# Nanobody design against an anti-sigma factor antagonist

The target is an anti-sigma factor antagonist from Streptomycetaceae.

Target sequence: MSELGLASRPGKPRELLPRLSITTTTATGAVVVVRLDGEVDEEDRPRLASALTRALRNHPRRLVVDLSGLAFCYSVGLNALLTARRNARILGVEMTLAAPLPQTRRLLEITGTDRAFTVRNSVRTALADAPTPPAGRSS

Starting nanobody, numbered sequentially rather than by an antibody scheme: QWQLVESGGGLVQAGGSLRLSCTASGFLLKDYLLGWYRQTAGNEREWVAFIFINGGTAYADSVKGRFTISRDNAKNTVYLQMNSLKPEDTAVYYCAAISLSRLTRSWGQGTPVTVSS

Co-folded model of the target and the binder:
């Protein structure tokens, strides 16, 4: 049985969930917050990738991805988050996922990528975290 | 029944290469998120690489640039090409097929890889 095929996508028929909306804001302390609302699908791939890349371009101390409005995060969303994580590590930017909804949290768990991200239950908590030690070669 | 069977593991010198294969029977790999994982003694399995249904790939930091995941849908097989192997790559490697719509995961039985210095 095909589970992740096109059988569940009859041409974007539902308006129950808004299309992906991406909002980027700057917070005190050189923190950038990228909020994702709605659902990520294949059409959103370039826009999501560009937003995350732009958020890192100014070398913030921390990137917070606010997932509190993201109802569904499938393979496109996961790939974009993993790419952003890698880019953040290269640039020495701390990356935190905030407030994932149950579908997204379960997706991270079943893929085993929950250990690859710092996750906080709220944006407020993600903004309040103490600075972590700079990335380096020490373990 | 549904099965994933890994092969290609073994003993290799540091700096060497191995190609792992994982063949599915009972279902088509093209419909799943496919991943390679590895497990060292005393640790939980860790993600190594994904290949997504649309062909996109993602890699853990520790293997990026050295490992390549690919698939051959006609052979119903996913591969992990491992180059420039290091002793810290020593682990049991597992492939997985993940249904993101059902939030389920099927594992293979694993293939041991040992990288000697």
């Amino acid at each position: 049985m095909s589970e992740l095929g096109l059988a569940s996508r009859p041409g974007k028929p539902r308006e129950l969930l808004p299309r992906l909306s991406i909002t980027t804001t700057t917070a005190t302390g050189a923190v950038v917050v990228v909020r994702l609302d709605g659902e990520v699908d294949e059409e959103d791939r370039p826009r999501l990738a560009s937003a995350l890349t732009r958020a890192l371009r100014n070398h913030p101390r921390r990137l917070v991805v606010d997932l509190s409005g993201l109802a569904f995060c499938y393979s496109v969303g996961l790939n974009a988050l993993l790419t952003a994580r890698r880019n953040a590590r290269i640039l020495g930017v701390e990356m935190t996922l905030a407030a994932p909804l149950p579908q997204t949290r379960r997706l991270l768990e079943i893929t085993g990528t929950d250990r690859a991200f710092t996750v906080r239950n709220s944006v407020r908590t993600a903004l309040a975290d103490a600075p972590t030690p700079p990335a380096g070669r020490s373990s | 029944q549904w099965q994933l069977v890994e092969s290609g593991g073994g003993l290799v010198q540091a700096g060497g290469s191995l190609r792992l294969s994982c063949t599915a029977s009972g279902f088509l790999l093209k419909d799943y998120l496919l991943g390679w994982y590895r497990q060292t003694a005393g640790n939980e399995r860790e993600w190594v690489a994904f290949i997504f249904i649309n062909g996109g790939t993602a890699y853990a930091d520790s293997v990026k640039g050295r490992f390549t995941i690919s698939r051959d849908n006609a052979k119903n097989t996913v591969y992990l090409q491992m180059n420039s192997l290091k002793p810290e790559d020593t682990a049991v490697y597992y492939c997985a097929a993940i249904s993101l719509s059902r939030l389920t995961r099927s594992w293979g039985q694993g293939t041991p890889v040992t990288v000697s210095s």

All structures and binding outcomes here are computed predictions, not measurements.

## CDR3 and its surroundings

The first mutant gives the binder phenylalanine in place of Tyr32, threonine in place of Leu33, asparagine in place of Ile98 and tyrosine in place of Leu100. It is predicted to bind far worse than the parent sequence, the best design so far. In the parent, Ile98 rests against target Thr111, and Leu100 against target Tyr74, Ser75 and Leu107. The mutant cannot be placed reliably, so the swap responsible is unknown.

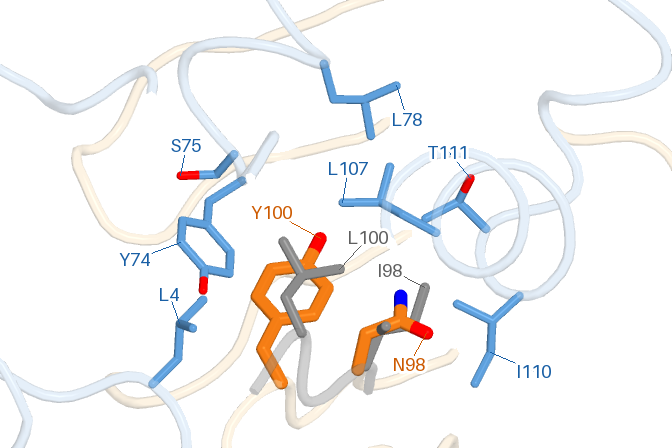
Tyrosine in place of Leu100 and asparagine in place of Ile98, overlaid on the parent pose, with old side chains gray, new ones orange and target residues, including Tyr74 and Thr111, blue. Here and below, any dashes link polar atoms that lie close in one sampled model; the text follows the consensus of the predictions, so the two can differ.

Aspartate in place of Ile98, valine in place of Leu100, tryptophan in place of Leu103 and phenylalanine in place of Arg105 are predicted to destabilize the complex severely. The parent's Leu103 lies against target Arg106, Leu107 and Ile110. No dependable pose emerges, though added charge and bulk may suit this largely nonpolar patch poorly.

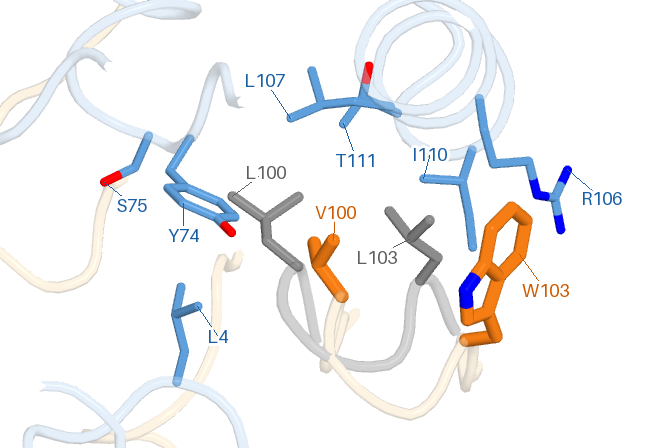
Tryptophan in place of Leu103 and valine in place of Leu100, overlaid on the parent pose near target Tyr74, Arg106 and Leu107.

With arginine in place of Asp31, serine in place of Arg102 and tyrosine in place of Arg105, the binder underperforms badly in silico. Tyr105 still touches target Ile110 but lacks arginine's hydrogen bond to that residue's backbone. Binder positions 31 and 102 make no lasting contact before or after, but indirect effects from them cannot be excluded.

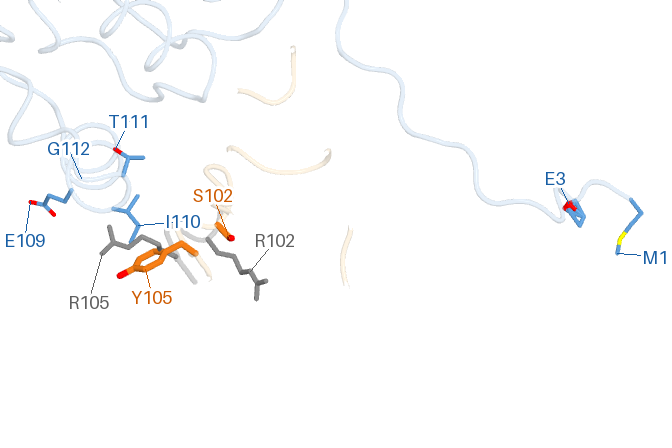
Tyrosine in place of Arg105 and serine in place of Arg102, with target Glu109, Ile110 and Thr111.

Arginine in place of Ser101 is predicted to boost binding. The serine has no steady partner, whereas the longer arginine reaches target Tyr74, and covering that ring probably explains the gain. This mutant becomes the parent sequence.

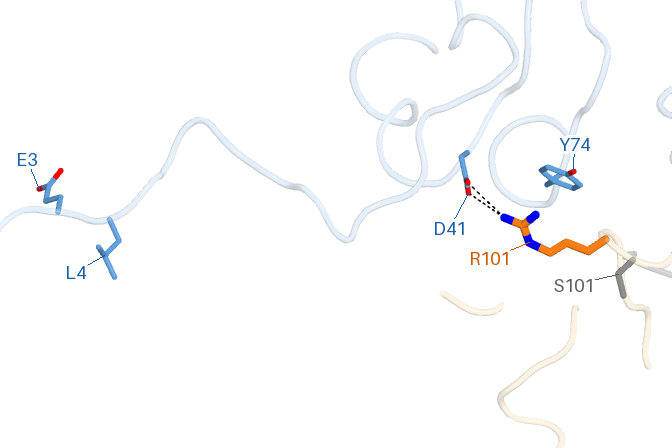
Arginine in place of Ser101, with target Asp41 and Tyr74.

## The CDR2 aromatics and neighboring CDR3 contacts

Combining asparagine in place of Phe50, tyrosine in place of Phe52, glutamate in place of Leu100 and proline in place of Thr104 is predicted to be highly damaging. The parent's Phe50 covers target Leu82, Thr111 and Thr113, while its Phe52 covers target Ser75, Leu78 and Asn79. Disrupted packing is plausible, but the mutant has no trustworthy pose to confirm it.

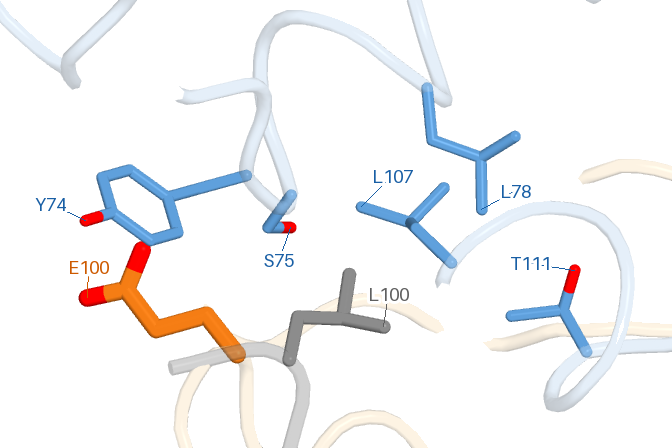
Glutamate in place of Leu100, overlaid on the parent pose near target Tyr74, Ser75 and Leu107.

Leucine in place of Phe52, alone, is predicted to diminish binding sharply. The ring that meets target Ser75, Leu78 and Asn79 is gone, and the binder finds no clear position. Since leucine is also hydrophobic, the site appears to need phenylalanine's size or flat shape.

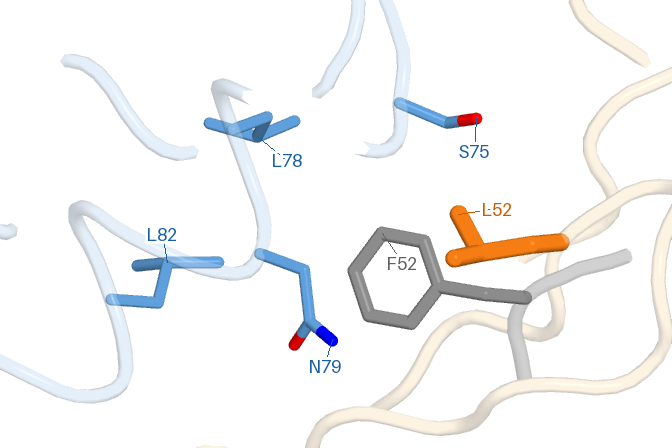
Leucine in place of Phe52, with target Ser75, Leu78 and Asn79.

A mutant with isoleucine in place of Phe50, tryptophan in place of Phe52, phenylalanine in place of Ile53 and isoleucine in place of Leu103 is predicted to bind much worse. Ile50 only grazes target Thr111, Trp52 loses target Asn79, and Ile103 loses target Leu107. Phe53 picks up target Glu3, apparently too little to offset the thinner packing.

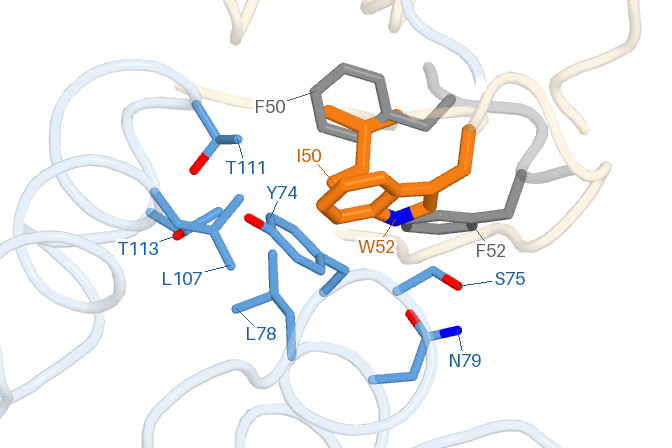
Tryptophan in place of Phe52 and isoleucine in place of Phe50, with target Leu78, Asn79 and Thr111.

Histidine in place of Phe50, methionine in place of Arg101, asparagine in place of Leu103 and isoleucine in place of Arg105 together underperform heavily in silico. Polar groups replace the hydrophobic side chains facing target Leu82 and Leu107. That is a possible cause, although the resulting arrangement is too uncertain to read.

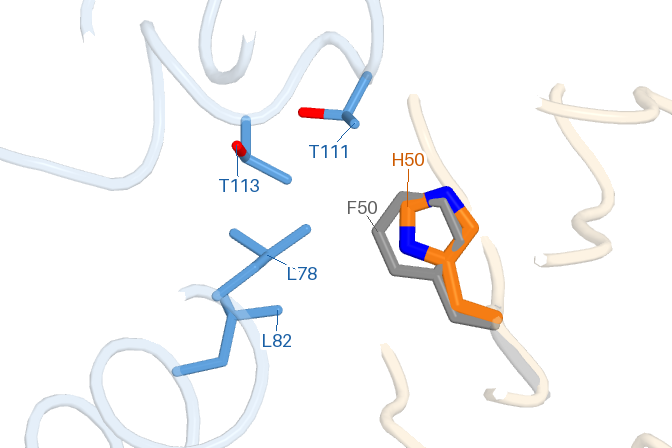
Histidine in place of Phe50, overlaid on the parent pose near target Leu82, Thr111 and Thr113.

On its own, asparagine in place of Ile98 is predicted to destabilize the complex greatly. Isoleucine sits against target Thr111, and with the amide no convincing pose forms. This modest-looking contact seems to depend on a nonpolar side chain, which may also support the shape of CDR3.

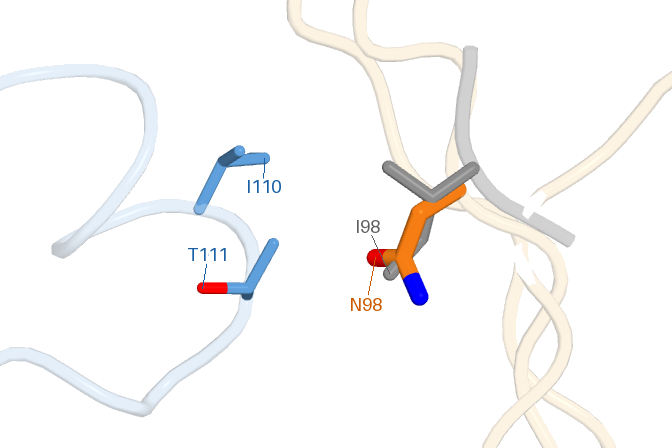
Asparagine in place of Ile98, with target Ile110 and Thr111.

Arginine in place of Phe50 is predicted to be very damaging as a single swap. The mutant has no well-defined placement. A likely reason is that the surface formed by target Leu82, Thr111 and Thr113 suits a nonpolar ring and offers no countercharge to a buried arginine.

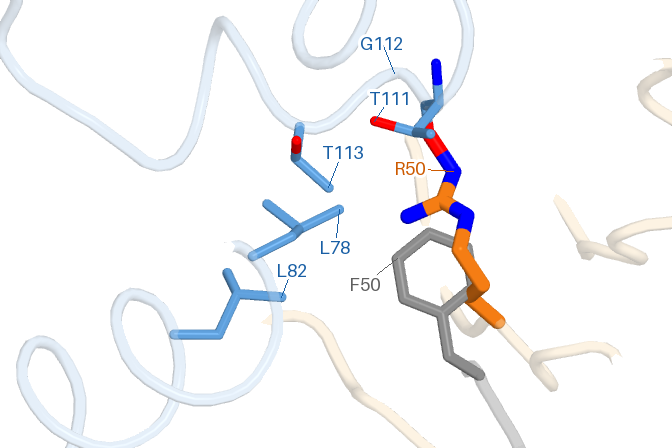
Arginine in place of Phe50, with target Leu82, Thr111 and Thr113.

Given tyrosine in place of Phe52, valine in place of Leu100 and glutamine in place of Leu103, the nanobody is predicted to bind far worse. It still docks, but its Tyr52 loses target Leu78, its Val100 loses target Ser75, and its Gln103 loses target Leu107. Poorer coverage of the target's leucines may account for the decline.

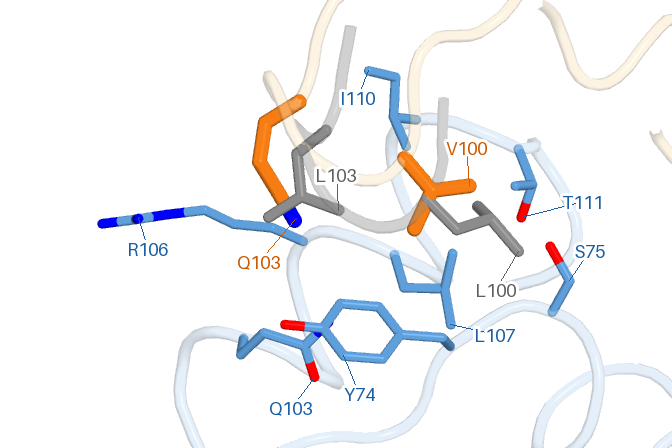
Valine in place of Leu100 and glutamine in place of Leu103, with target Tyr74, Ser75 and Leu107.

## The rim around target Ile110

Tyrosine in place of Ala58, with tryptophan in place of both Leu103 and Arg105, is predicted to diminish binding steeply. In the parent, these positions meet target Leu82, the Arg106–Leu107 pair and Ile110, respectively. Large rings may crowd those helical surfaces, but there is no credible pose to check.

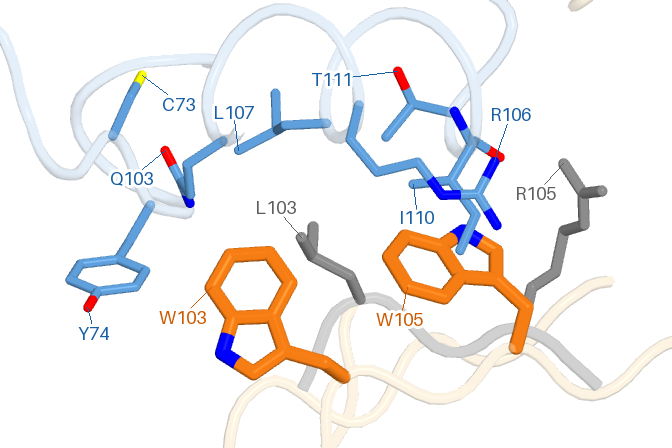
Tryptophan in place of Leu103 and Arg105, overlaid on the parent pose near target Arg106, Leu107 and Ile110.

Glutamate in place of Thr104 is predicted to be tolerated, leaving binding about the same. Either side chain merely brushes target Ile110, so the charge probably stays in solvent. The parent sequence keeps threonine.

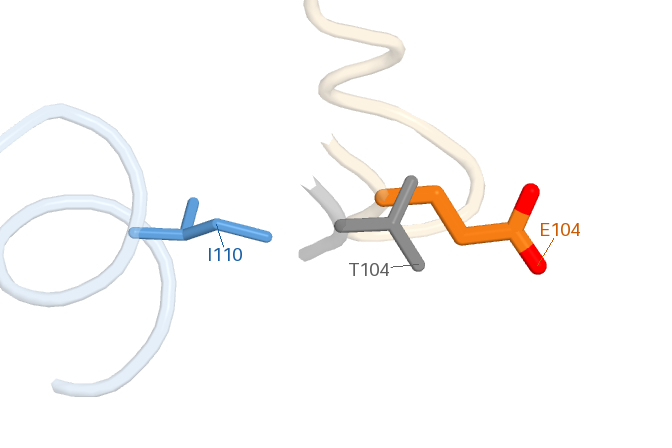
Glutamate in place of Thr104, with target Ile110.

The mutant carrying asparagine in place of Phe50, isoleucine in place of both Arg101 and Arg105, and arginine in place of Leu103 underperforms by a wide margin in silico. It gives up the ring on target Leu82 and the leucine on target Leu107. Its own contacts cannot be assigned reliably, but the result fits a need for hydrophobic cover there.

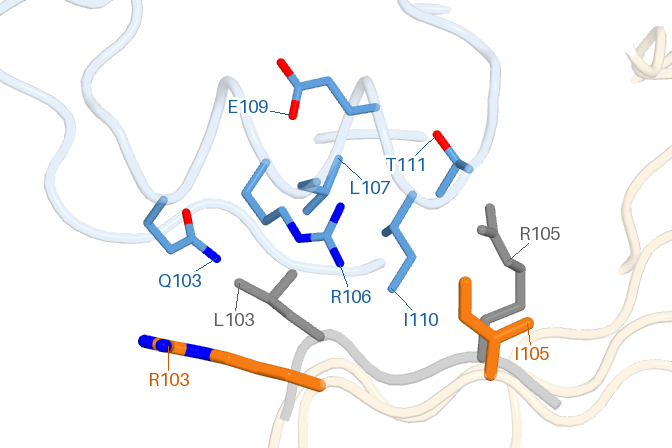
Arginine in place of Leu103 and isoleucine in place of Arg105, overlaid on the parent pose near target Arg106, Leu107 and Ile110.

## Polar sites along the target helices

Arginine in place of Asp31, glutamate in place of Ala58 and aspartate in place of Leu100 are predicted to stabilize the complex. Glu58 keeps alanine's contact with target Leu82 while adding a hydrogen bond to target Thr83 and a salt bridge to target Arg86. Asp100 gives up target Leu107, stays against target Tyr74 and Ser75, and hydrogen-bonds to that serine's side chain and backbone. The serine lies at the start of a helix, where a short carboxylate is often well suited.

Arg31 has no steady contact, while binder Leu33 now meets target Ser75 and binder Asn54 meets target Arg45. The acids plausibly drive the gain, though neither is tested alone. All three swaps enter the parent sequence.

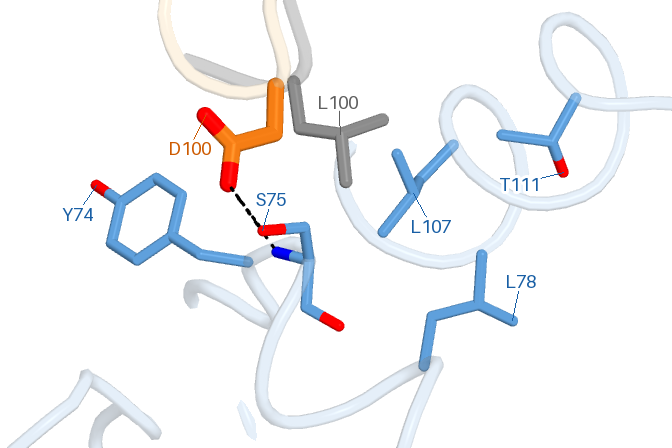
Aspartate in place of Leu100, with target Tyr74, Ser75 and Leu107.

With methionine in place of Phe52, serine in place of Asp100, phenylalanine in place of Leu103 and threonine in place of Arg105, binding is predicted to diminish drastically. Both the ring and the carboxylate that engage target Ser75 are removed, and the pose becomes uncertain. Losing Phe52 could be enough, judging by the earlier leucine swap.

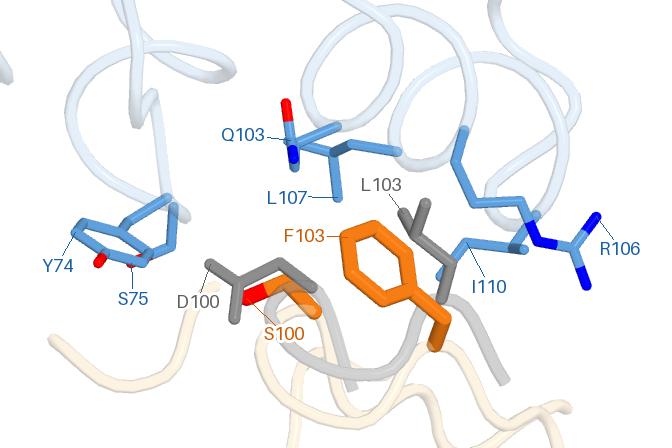
Serine in place of Asp100 and phenylalanine in place of Leu103, overlaid on the parent pose near target Ser75, Arg106 and Leu107.

Threonine in place of Leu28, glycine in place of Glu58 and leucine in place of Asp100 are predicted to be severely damaging. The groups that bond to target Ser75, Thr83 and Arg86 disappear, and no reliable complex results. Leu100 is compatible with earlier parents, so glycine's flexibility or an indirect effect of replacing the noncontacting Leu28 may contribute.

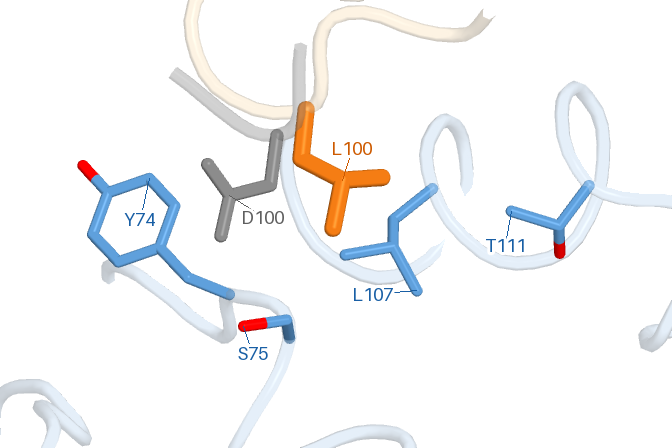
Leucine in place of Asp100, with target Tyr74, Ser75 and Leu107.

A mutant with methionine in place of Leu34, proline in place of Ile53, aspartate in place of Ser99 and isoleucine in place of Arg105 outperforms the parent sequence in silico. The contacts do not readily explain why. Binder positions 34 and 99 still lack steady partners, and position 53 still only skims target Ser75. Ile105 loses the backbone hydrogen bond and most of the contact with target Ile110, so that bond appears dispensable here. Elsewhere, binder Leu103 gains target Gln103, and binder Asn54 loses target Arg45. A change in loop shape is possible, and all four swaps are kept.

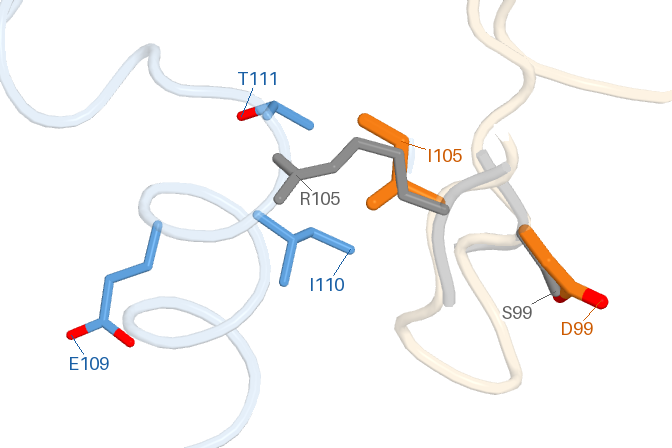
Isoleucine in place of Arg105 and aspartate in place of Ser99, with target Glu109, Ile110 and Thr111.

## The whole interface

This last mutant is the best design overall, predicted to bind far better than the start and with a confidently modelled interface. It carries Arg31, Met34, Pro53, Glu58, Asp99, Asp100, Arg101 and Ile105.

Final sequence: QWQLVESGGGLVQAGGSLRLSCTASGFLLKRYLMGWYRQTAGNEREWVAFIFPNGGTEYADSVKGRFTISRDNAKNTVYLQMNSLKPEDTAVYYCAAIDDRRLTISWGQGTPVTVSS

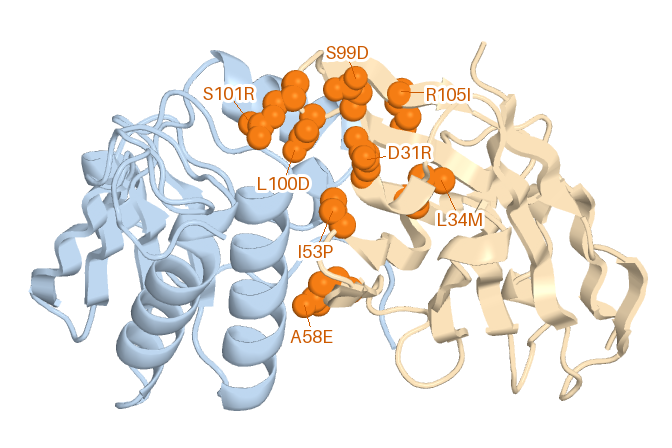
The final complex, with the target pale blue, the binder pale orange and side chains that differ from the start as orange spheres.

The predictions favor a binder that keeps its hydrophobic center: Trp47 and Phe50 over target Leu82 and Thr113, Phe52 over target Leu78, Ile98 against target Thr111, and Leu103 along target Leu107. Single swaps give the clearest support for Phe50, Phe52 and Ile98.

Around that center, they favor polar side chains with matching partners: Glu58 for target Thr83 and Arg86, Asp100 for target Ser75, and Arg101 for target Tyr74 and, in the final complex, a salt bridge to target Asp41. Framework contacts persist but go untested, with binder Tyr37 bonding to the backbone of target Thr111, binder Glu44 pairing with target Arg115, and binder Asp61 with target Arg85 and Arg89.

On the binder, the predictions argue against arginine at 50, leucine at 52 and asparagine at 98. Every replacement of Leu103 also fares poorly, though always alongside other swaps. The favored approach is to leave the central packing intact and add complementary contacts at its edges.